A valine sits at the heart of this site, on a strand whose backbone is open to pairing. A binder can meet it in two ways at once, with hydrogen bonds along the backbone and with a greasy side chain laid against its own. The target was UPF0235 protein BHK69_03685 from Alphaproteobacteria, and the binder was a nanobody. The structures and outcomes below are all computed expectations from a prediction model, not measurements, and real binding may differ.

Target: MPAWRESPDGLLLSVRLTPRGGRDGLDGVETLADGREVLKVRVRASPSDGEANAALVALLAKLLGLPRSRVTLVAGASARSKTVLLEGDSATLLARLAAFLAAG
Starting nanobody: QVQLQESGGGLVQAGGSLRLSCAASGITAEVLISAWYRQTPGKQRERIAIITRAGEIKYVDSVKGRFTISRDDAKNTMYLQMNSLIPEDTAVYYCNLVTLDSRGFEDFWGRGTQVTVSS

Computed backbone of the complex, before any changes:
Amino acid sequence: MPAWRESPDGLLLSVRLTPRGGRDGLDGVETLADGREVLKVRVRASPSDGEANAALVALLAKLLGLPRSRVTLVAGASARSKTVLLEGDSATLLARLAAFLAAG
Amino acid sequence: QVQLQESGGGLVQAGGSLRLSCAASGITAEVLISAWYRQTPGKQRERIAIITRAGEIKYVDSVKGRFTISRDDAKNTMYLQMNSLIPEDTAVYYCNLVTLDSRGFEDFWGRGTQVTVSS
Repeated sequence: MPAWRESPDGLLLSVRLTPRGGRDGLDGVETLADGREVLKVRVRASPSDGEANAALVALLAKLLGLPRSRVTLVAGASARSKTVLLEGDSATLLARLAAFLAAG
Repeated sequence: QVQLQESGGGLVQAGGSLRLSCAASGITAEVLISAWYRQTPGKQRERIAIITRAGEIKYVDSVKGRFTISRDDAKNTMYLQMNSLIPEDTAVYYCNLVTLDSRGFEDFWGRGTQVTVSS
């Protein structure tokens, strides 16, 4: 199962967040033991839930050219595994994600 | 199998109120998103309210302050309280759930309920 899924609102992402990662960025896609894919993301922010979550939202908004109001934490507020909704044209958002992953 | 059934639509005078319900059955996966959409003829379906498992609640500007999304997890039902209705709120209203399990994300949609606001 891919790390992302198109929806009428935009794009749903499965994310694995690593706080205190030395830099903010996307670390590629990892396949979990059950066959699901996740997008690995690092942030410099501390592991406290509010700071790491805010950093994740800010990073995705910046990378995808979205206002922060269009990036919503859906689940996993206290876990490394998180689900995020990106509002916008899903094909455009996916193309931007793919370009960043290819450049890294 | 998951089934969603909207109820509570109908004809109402401008300024009035309606409460829509969405009853869900057959849910076996974790519900991440509960949302209401609406669609007018000739336009794309618009998400107007969302409540997420993480506790985020958002509305589009056109309904903010007038509509309230809520859910009753014990009954597997979500609601949309619609106050101060205006003719522009006339649409078919759909409920939507997004779930996640080991097979991935899955969308479920109700069949829709018509809301008509007369002047």

Numbering is sequential along each chain, not an antibody scheme. The valine is target Val74. In the starting model, binder residues Arg53 and Ala54 in CDR2 paired with it backbone to backbone, and Leu32, Ile33 and Thr52 lay nearby. Framework Arg47 formed salt bridges with target Asp9 and Glu87, and Tyr37 also bonded to Asp9. From CDR3, Phe105 covered target Arg5, Leu12 and Thr83, while Asp107 paired with Arg5. Each design was compared with the parent, the best so far, and replaced it only if predicted to bind better.

## Design 1: positions 32 and 33

The swaps were leucine 32 to serine and isoleucine 33 to tyrosine, both in CDR1. Leu32 had rested on target Val74 and Thr83, and Ile33 on Val74. In comparison to the parent, the binder carrying both showed a large predicted loss of affinity. The model did not place the new side chains reliably, so no replacement contacts can be described. Small, polar serine probably gave up some of leucine's greasy contact.

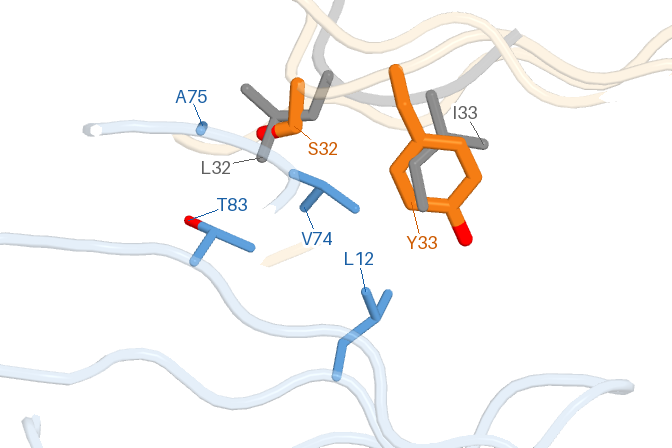
Leucine 32 to serine and isoleucine 33 to tyrosine, near target Leu12, Val74, Ala75 and Thr83; the old side chains are gray, the new ones orange and the target's residues blue. Dashes in these pictures mark polar contacts in a single prediction; the text counts only contacts that most of the models share.

## Design 2: positions 32 and 33 again

Leucine 32 became threonine and isoleucine 33 became proline, replacing the same contacts with Val74 and Thr83. With this pair, interaction with the target was predicted to be disfavoured. The pose was again too uncertain to interpret. Proline's rigid ring may suit this loop poorly, though the two swaps cannot be separated.

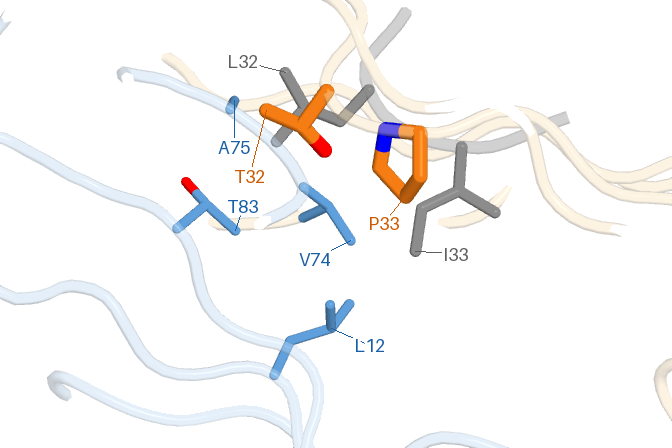
Leucine 32 to threonine and isoleucine 33 to proline, near target Leu12, Val74, Ala75 and Thr83.

## Design 3: positions 52 and 98

Threonine 52 to tyrosine placed a large aromatic ring in CDR2, where threonine had sat against Val74. Valine 98 to isoleucine, at the start of CDR3, enlarged a side chain that had only grazed target Arg5 and Leu12. According to the prediction, this variant bound the target far worse than the parent. Neither new side chain had a trustworthy position. Tyrosine's bulk may have been too much beside the strand.

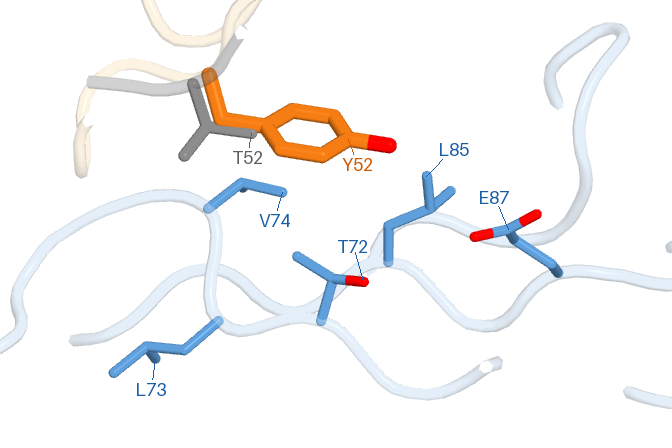
Threonine 52 to tyrosine, near target Thr72, Leu73, Val74, Leu85 and Glu87.

## Design 4: positions 102 and 106

Two CDR3 swaps came together: serine 102 to phenylalanine and glutamate 106 to tyrosine. Ser102 had made slight contact with target Asp34 and Arg36, and Glu106 with Arg5. Predicted binding, given both aromatic residues, stayed level. Phe102 moved to a light touch on target Met1, Tyr106 still brushed Arg5, and Leu100 now leaned on Met1. The old contacts were slight, so there was probably little to lose.

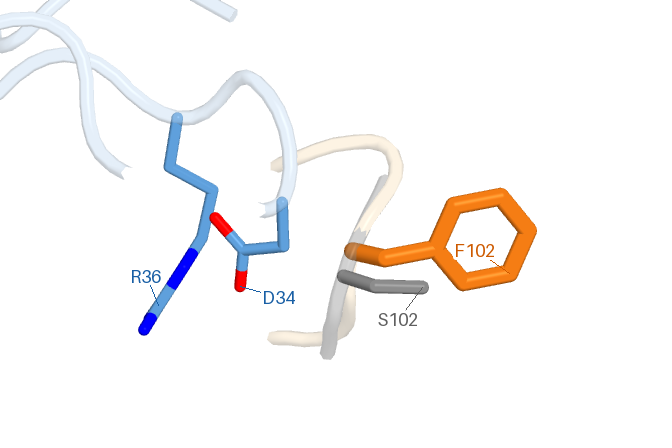
Serine 102 to phenylalanine, near target Asp34 and Arg36.

## Design 5: positions 50 and 102

Isoleucine 50 to threonine changed a CDR2 residue that had skimmed target Leu85. Serine 102 to alanine changed the CDR3 residue beside Asp34 and Arg36. Together they were expected to leave the nanobody a weaker binder. Thr50 kept no lasting contact, although Ala102 settled against Asp34. Lys58 gained a salt bridge with Glu87, and Phe105 reached target Trp4, but Leu32 left Val74, Ala54 left Leu73 and Lys58 no longer lay along Thr72. Losing greasy surface at position 50 may have contributed.

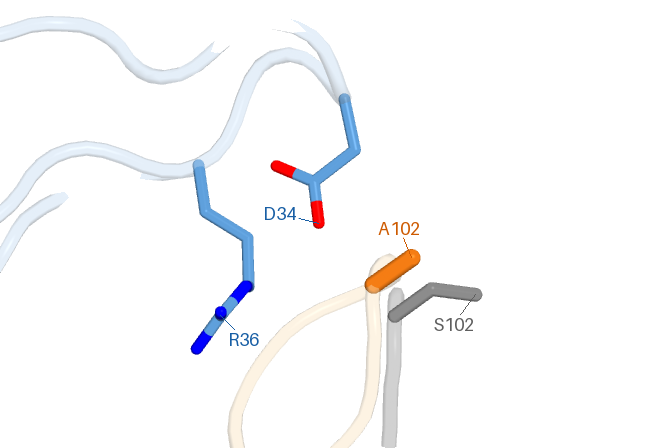
Serine 102 to alanine, near target Asp34 and Arg36.

## Design 6: positions 52 and 101

Threonine 52, against Val74, became isoleucine. Aspartate 101, which had lightly met target Arg36 from CDR3, became threonine. The bottom line was much poorer predicted binding. No dependable pose emerged, so the contacts do not explain the drop. One possibility is that removing aspartate's negative charge weakened its attraction to Arg36.

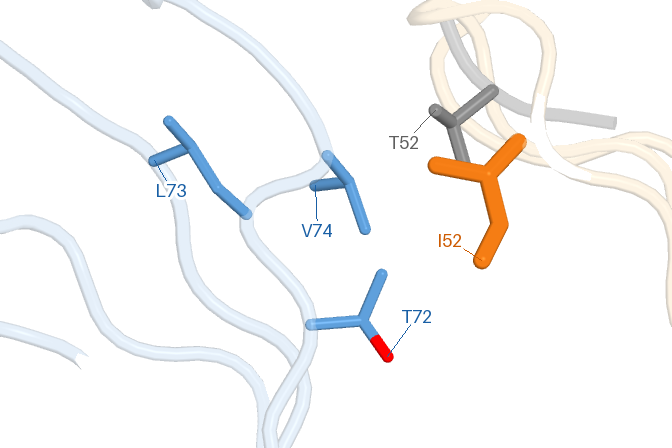
Threonine 52 to isoleucine, near target Thr72, Leu73 and Val74.

## Design 7: positions 33 and 54

Isoleucine 33 to serine stripped a greasy side chain from Val74. Alanine 54 to isoleucine enlarged a CDR2 residue that touched target Leu73 and Val74 and shared a backbone hydrogen bond with Val74. In comparison to the parent, this binder showed a large predicted loss of affinity. The new arrangement could not be resolved with confidence. The larger side chain at 54 may have crowded the paired backbones, but serine 33 could share the blame.

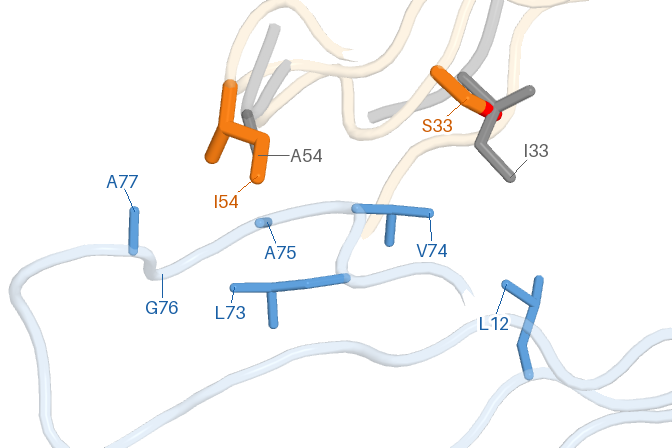
Alanine 54 to isoleucine and isoleucine 33 to serine, near target Leu12, Leu73, Val74, Ala75, Gly76 and Ala77.

## Design 8: positions 33, 100 and 106

Isoleucine 33 to valine trimmed the contact with Val74. In CDR3, leucine 100 to histidine altered a faint contact with target Arg36 and Thr83, and glutamate 106 to serine altered one with Arg5. With all three swaps, interaction was predicted to be disfavoured. The model left their placement unclear, so the cause stays open; the loss of Glu106's charge near Arg5 is one candidate.

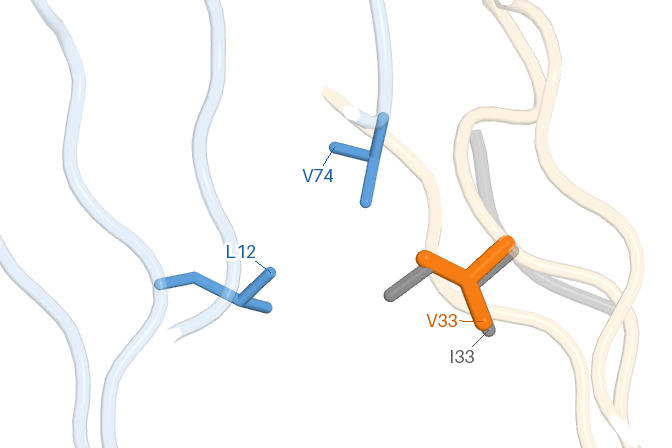
Isoleucine 33 to valine, near target Leu12 and Val74.

## Design 9: positions 52, 98 and 102

Threonine 52 to valine, valine 98 to isoleucine and serine 102 to glycine were combined. The old residues had met Val74, grazed Arg5 and Leu12, and grazed Asp34 and Arg36, respectively. According to the prediction, the variant bound no differently from the parent. Val52 covered both Thr72 and Val74, Ile98 rested on Leu12, and Gly102 brushed Met1. Lys58 gained a salt bridge with Glu87, while Leu32 left Val74 and Ala54 left Leu73. Gains and losses may simply have balanced.

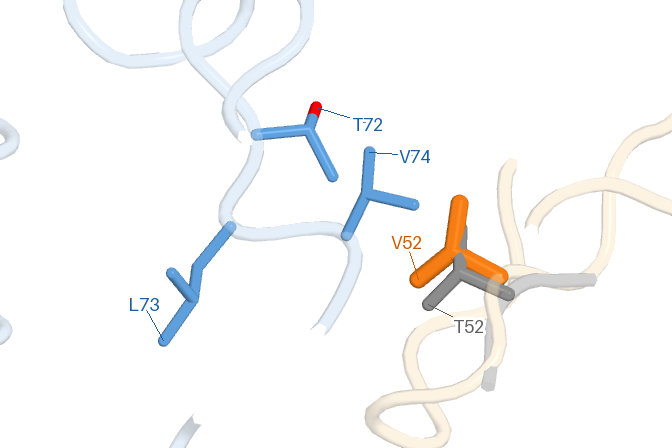
Threonine 52 to valine, near target Thr72, Leu73 and Val74.

## Design 10: positions 50, 53 and 103

Isoleucine 50, near Leu85, became threonine. Arginine 53, paired with Val74 through its backbone and lying over target Ala75, became lysine. Arginine 103, lightly touching Met1 from CDR3, became isoleucine. Predicted binding dropped sharply. Without a reliable pose, the contacts cannot show which swap mattered. Threonine 50 again removed greasy surface, a plausible part of the loss.

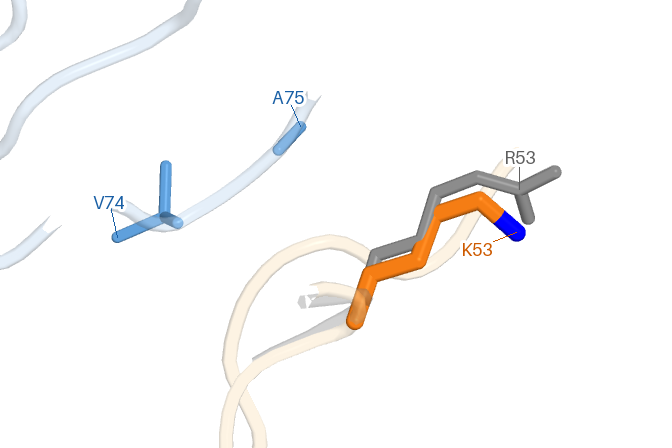
Arginine 53 to lysine, near target Val74 and Ala75.

## Design 11: positions 53 and 102

Arginine 53 to glutamate reversed the charge beside Val74 and Ala75, and serine 102 to glycine removed a small side chain near Asp34 and Arg36. The pair was expected to leave the nanobody a stronger binder, and both swaps passed into the new parent. Glu53 kept its place on Ala75, though its backbone bond to Val74 was absent from this model. Gly102 skimmed Met1, Asp34 and Arg36. Ile33 reached Leu12, Phe105 reached Trp4 and Lys58 bridged to Glu87; Leu32 left Val74 and Ala54 left Leu73. The new salt bridge may have helped.

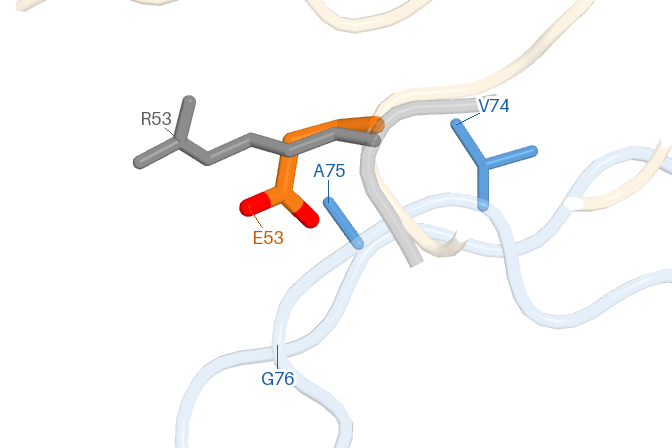
Arginine 53 to glutamate, near target Val74, Ala75 and Gly76.

## Design 12: positions 52 and 54

On the new parent, threonine 52 to isoleucine and alanine 54 to glycine changed two CDR2 residues touching Val74, the second also backbone-bonded to it. The bottom line was much poorer predicted binding. The altered loop had no settled position. Glycine's flexibility may have loosened the segment that pairs with the strand.

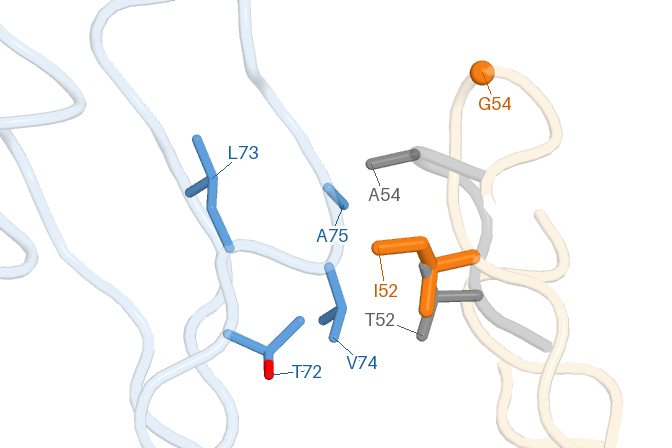
Threonine 52 to isoleucine and alanine 54 to glycine, near target Thr72, Leu73, Val74 and Ala75.

## Design 13: positions 56 and 102

Glutamate 56 to isoleucine replaced a charged CDR2 side chain lying on Thr72. Glycine 102 to glutamine restored a side chain near Met1, Asp34 and Arg36. In comparison to the parent, the binder showed no predicted change in affinity. Ile56 still covered Thr72, Gln102 lay against Asp34, and Phe105's backbone bonded to Arg5. Contact with Thr72 evidently did not require a charge at 56.

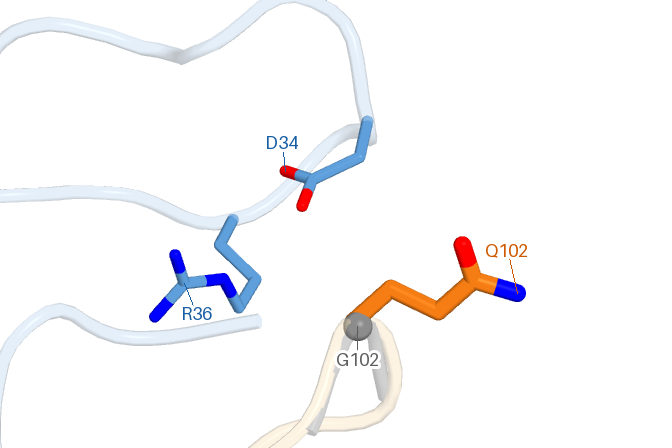
Glycine 102 to glutamine, near target Asp34 and Arg36.

## Design 14: positions 52 and 107

Threonine 52, on Val74, became valine. Aspartate 107, in a salt bridge with Arg5, became proline. With both swaps, interaction was predicted to be favoured, and they joined the parent. Val52 spread over Thr72 and Val74, and Pro107 rested on Arg5 without the salt bridge. Phe105 gained a backbone hydrogen bond to Arg5 and contact with target Leu13 but left Trp4, and Glu56 drew back from Thr72. Valine's greasier surface probably suited Val74, though proline's share is unknown.

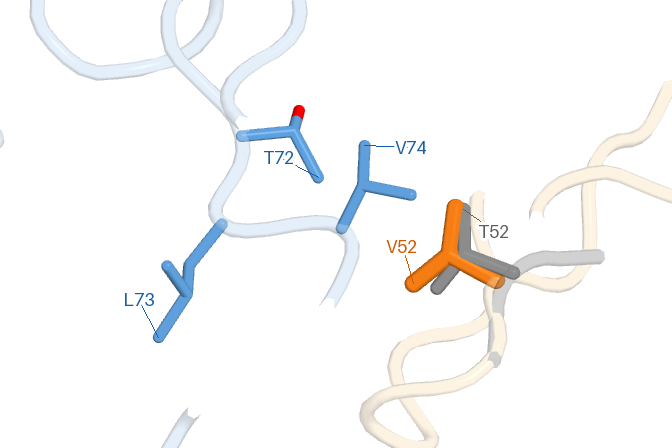
Threonine 52 to valine, near target Thr72, Leu73 and Val74.

## Design 15: positions 53 and 56

Glutamate 53, now backbone-bonded to Val74 and lying on Ala75, became aspartate. Glutamate 56, in slight contact with Thr72, became glycine. According to the prediction, this variant bound far worse than the parent. Asp53 kept the backbone bond but lost Ala75, Gly56 made no steady contact, and Ala54 no longer touched Val74 with its side chain. Aspartate's shorter side chain may explain the loss at Ala75.

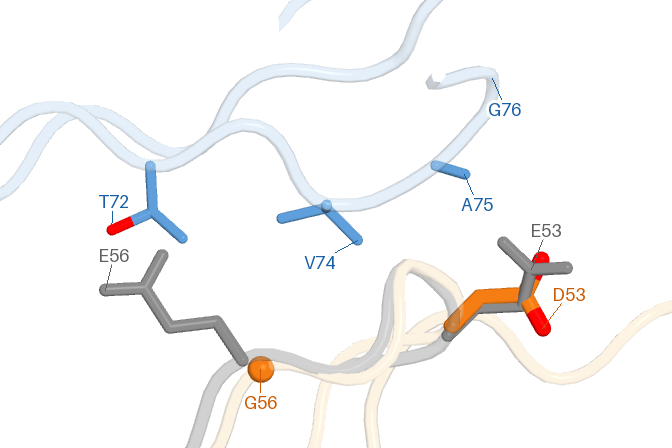
Glutamate 53 to aspartate and glutamate 56 to glycine, near target Thr72, Val74, Ala75 and Gly76.

## Design 16: positions 32, 58 and 102

Leucine 32, resting on Thr83, became glutamine. Lysine 58, whose side chain bonded to the backbone of target Ser69 and to Thr72 and bridged to Glu87, became asparagine. Glycine 102, grazing Met1, became arginine. Predicted binding rose, and all three swaps entered the parent. Gln32 hydrogen-bonded to Thr83, Arg102 lay against Asp34, and Tyr37 reached target Pro8. Asn58 kept only a faint touch on Thr72, and Ala54's side chain left Val74. Arginine's positive charge near Asp34 may have offset what lysine gave up.

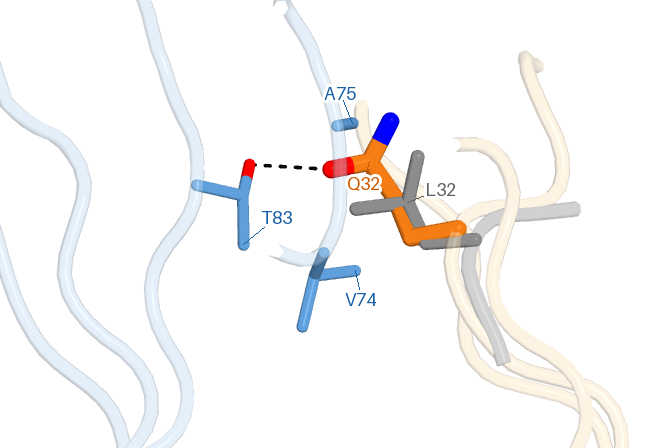
Leucine 32 to glutamine, near target Val74, Ala75 and Thr83.

## Design 17: positions 50 and 104

Isoleucine 50, skimming Leu85, became arginine, and glycine 104, brushing Met1 and Arg36 from CDR3, became phenylalanine. The pair was expected to leave the nanobody a weaker binder. Yet Arg50 formed salt bridges with Asp9 and Glu87, bonded to Thr72 and covered Leu85, and Phe104 lay on Met1. Glu56 regained Thr72 and Pro107 met Pro8. Against this, Tyr37 lost Pro8 and its hydrogen bond to Asp9, and Ile33 left Leu12. The new arginine may have competed with Tyr37 for Asp9.

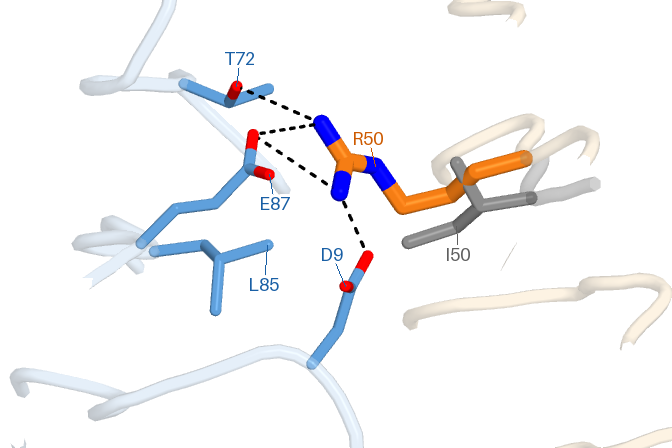
Isoleucine 50 to arginine, near target Asp9, Thr72, Leu85 and Glu87.

## Design 18: positions 101 and 103

Aspartate 101, lightly touching Arg36, became valine, and arginine 103, lightly touching Met1, became tyrosine. The bottom line was poorer predicted binding. Val101 still brushed Arg36, Tyr103 settled more fully on Met1, and Gln32 reached Ala75. The contacts alone do not account for the drop; the loss of aspartate's charge near Arg36 may have played a part.

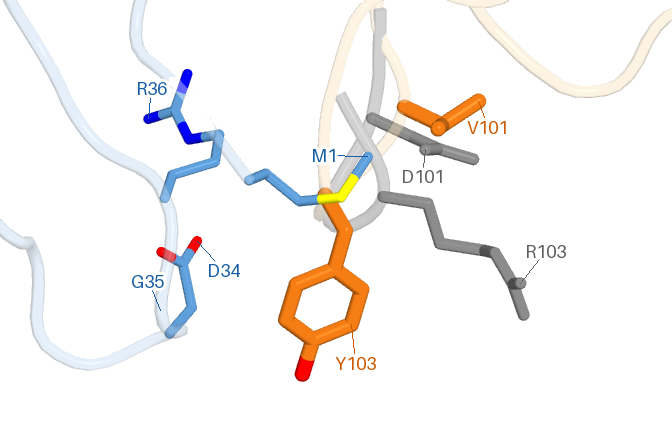
Arginine 103 to tyrosine and aspartate 101 to valine, near target Met1, Asp34, Gly35 and Arg36.

## The final complex

The best design overall was the sixteenth, predicted to bind far better than the starting nanobody.

Final nanobody: QVQLQESGGGLVQAGGSLRLSCAASGITAEVQISAWYRQTPGKQRERIAIIVEAGEINYVDSVKGRFTISRDDAKNTMYLQMNSLIPEDTAVYYCNLVTLDRRGFEPFWGRGTQVTVSS

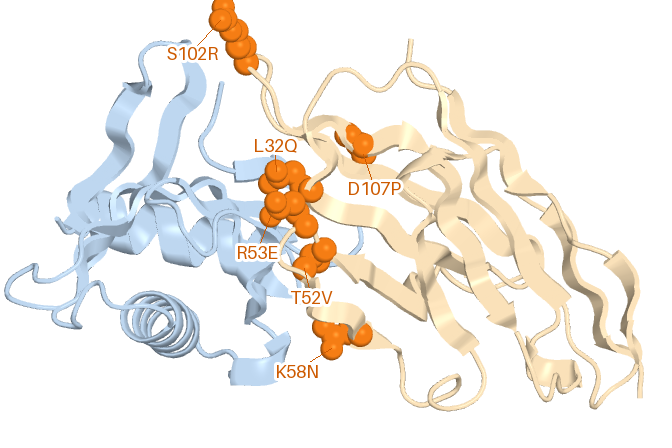
The whole final complex, with the target in pale blue, the binder in pale orange and the side chains that differ from the start as orange spheres.

## What this target wants from a binder

The predictions favor a CDR2 strand that pairs with Val74 through the backbones of residues 53 and 54. Position 54 is best left as alanine: isoleucine and glycine each appeared in much weaker designs, though never alone. At 52, valine was level in one combination and better in another, while designs with tyrosine or isoleucine fell far behind. Glutamate suited 53 in a winning pair; lysine and aspartate appeared only in poor combinations.

Position 33 favors isoleucine, since every design that replaced it lost ground. Isoleucine also looks safest at 50, where even an arginine rich in new contacts did not help. Position 32 need not be greasy: glutamine served there in a successful trio, although serine and threonine did not in theirs.

On the CDR3 side, Phe105 should stay aromatic to cover Arg5, Leu12 and Leu13, a role inferred from its contacts, as it was never varied. Proline at 107 is a reasonable partner. Position 102 is forgiving, with arginine the favored choice opposite Asp34. Aspartate 101 is best kept, since both designs that replaced it did worse. Tyr37 and Arg47, also never varied, should remain free to hold Asp9, with Arg47 reaching Glu87 as well. Above all, avoid bulk or looseness where CDR2 meets Val74, and do not assume that an added salt bridge will pay for contacts lost elsewhere.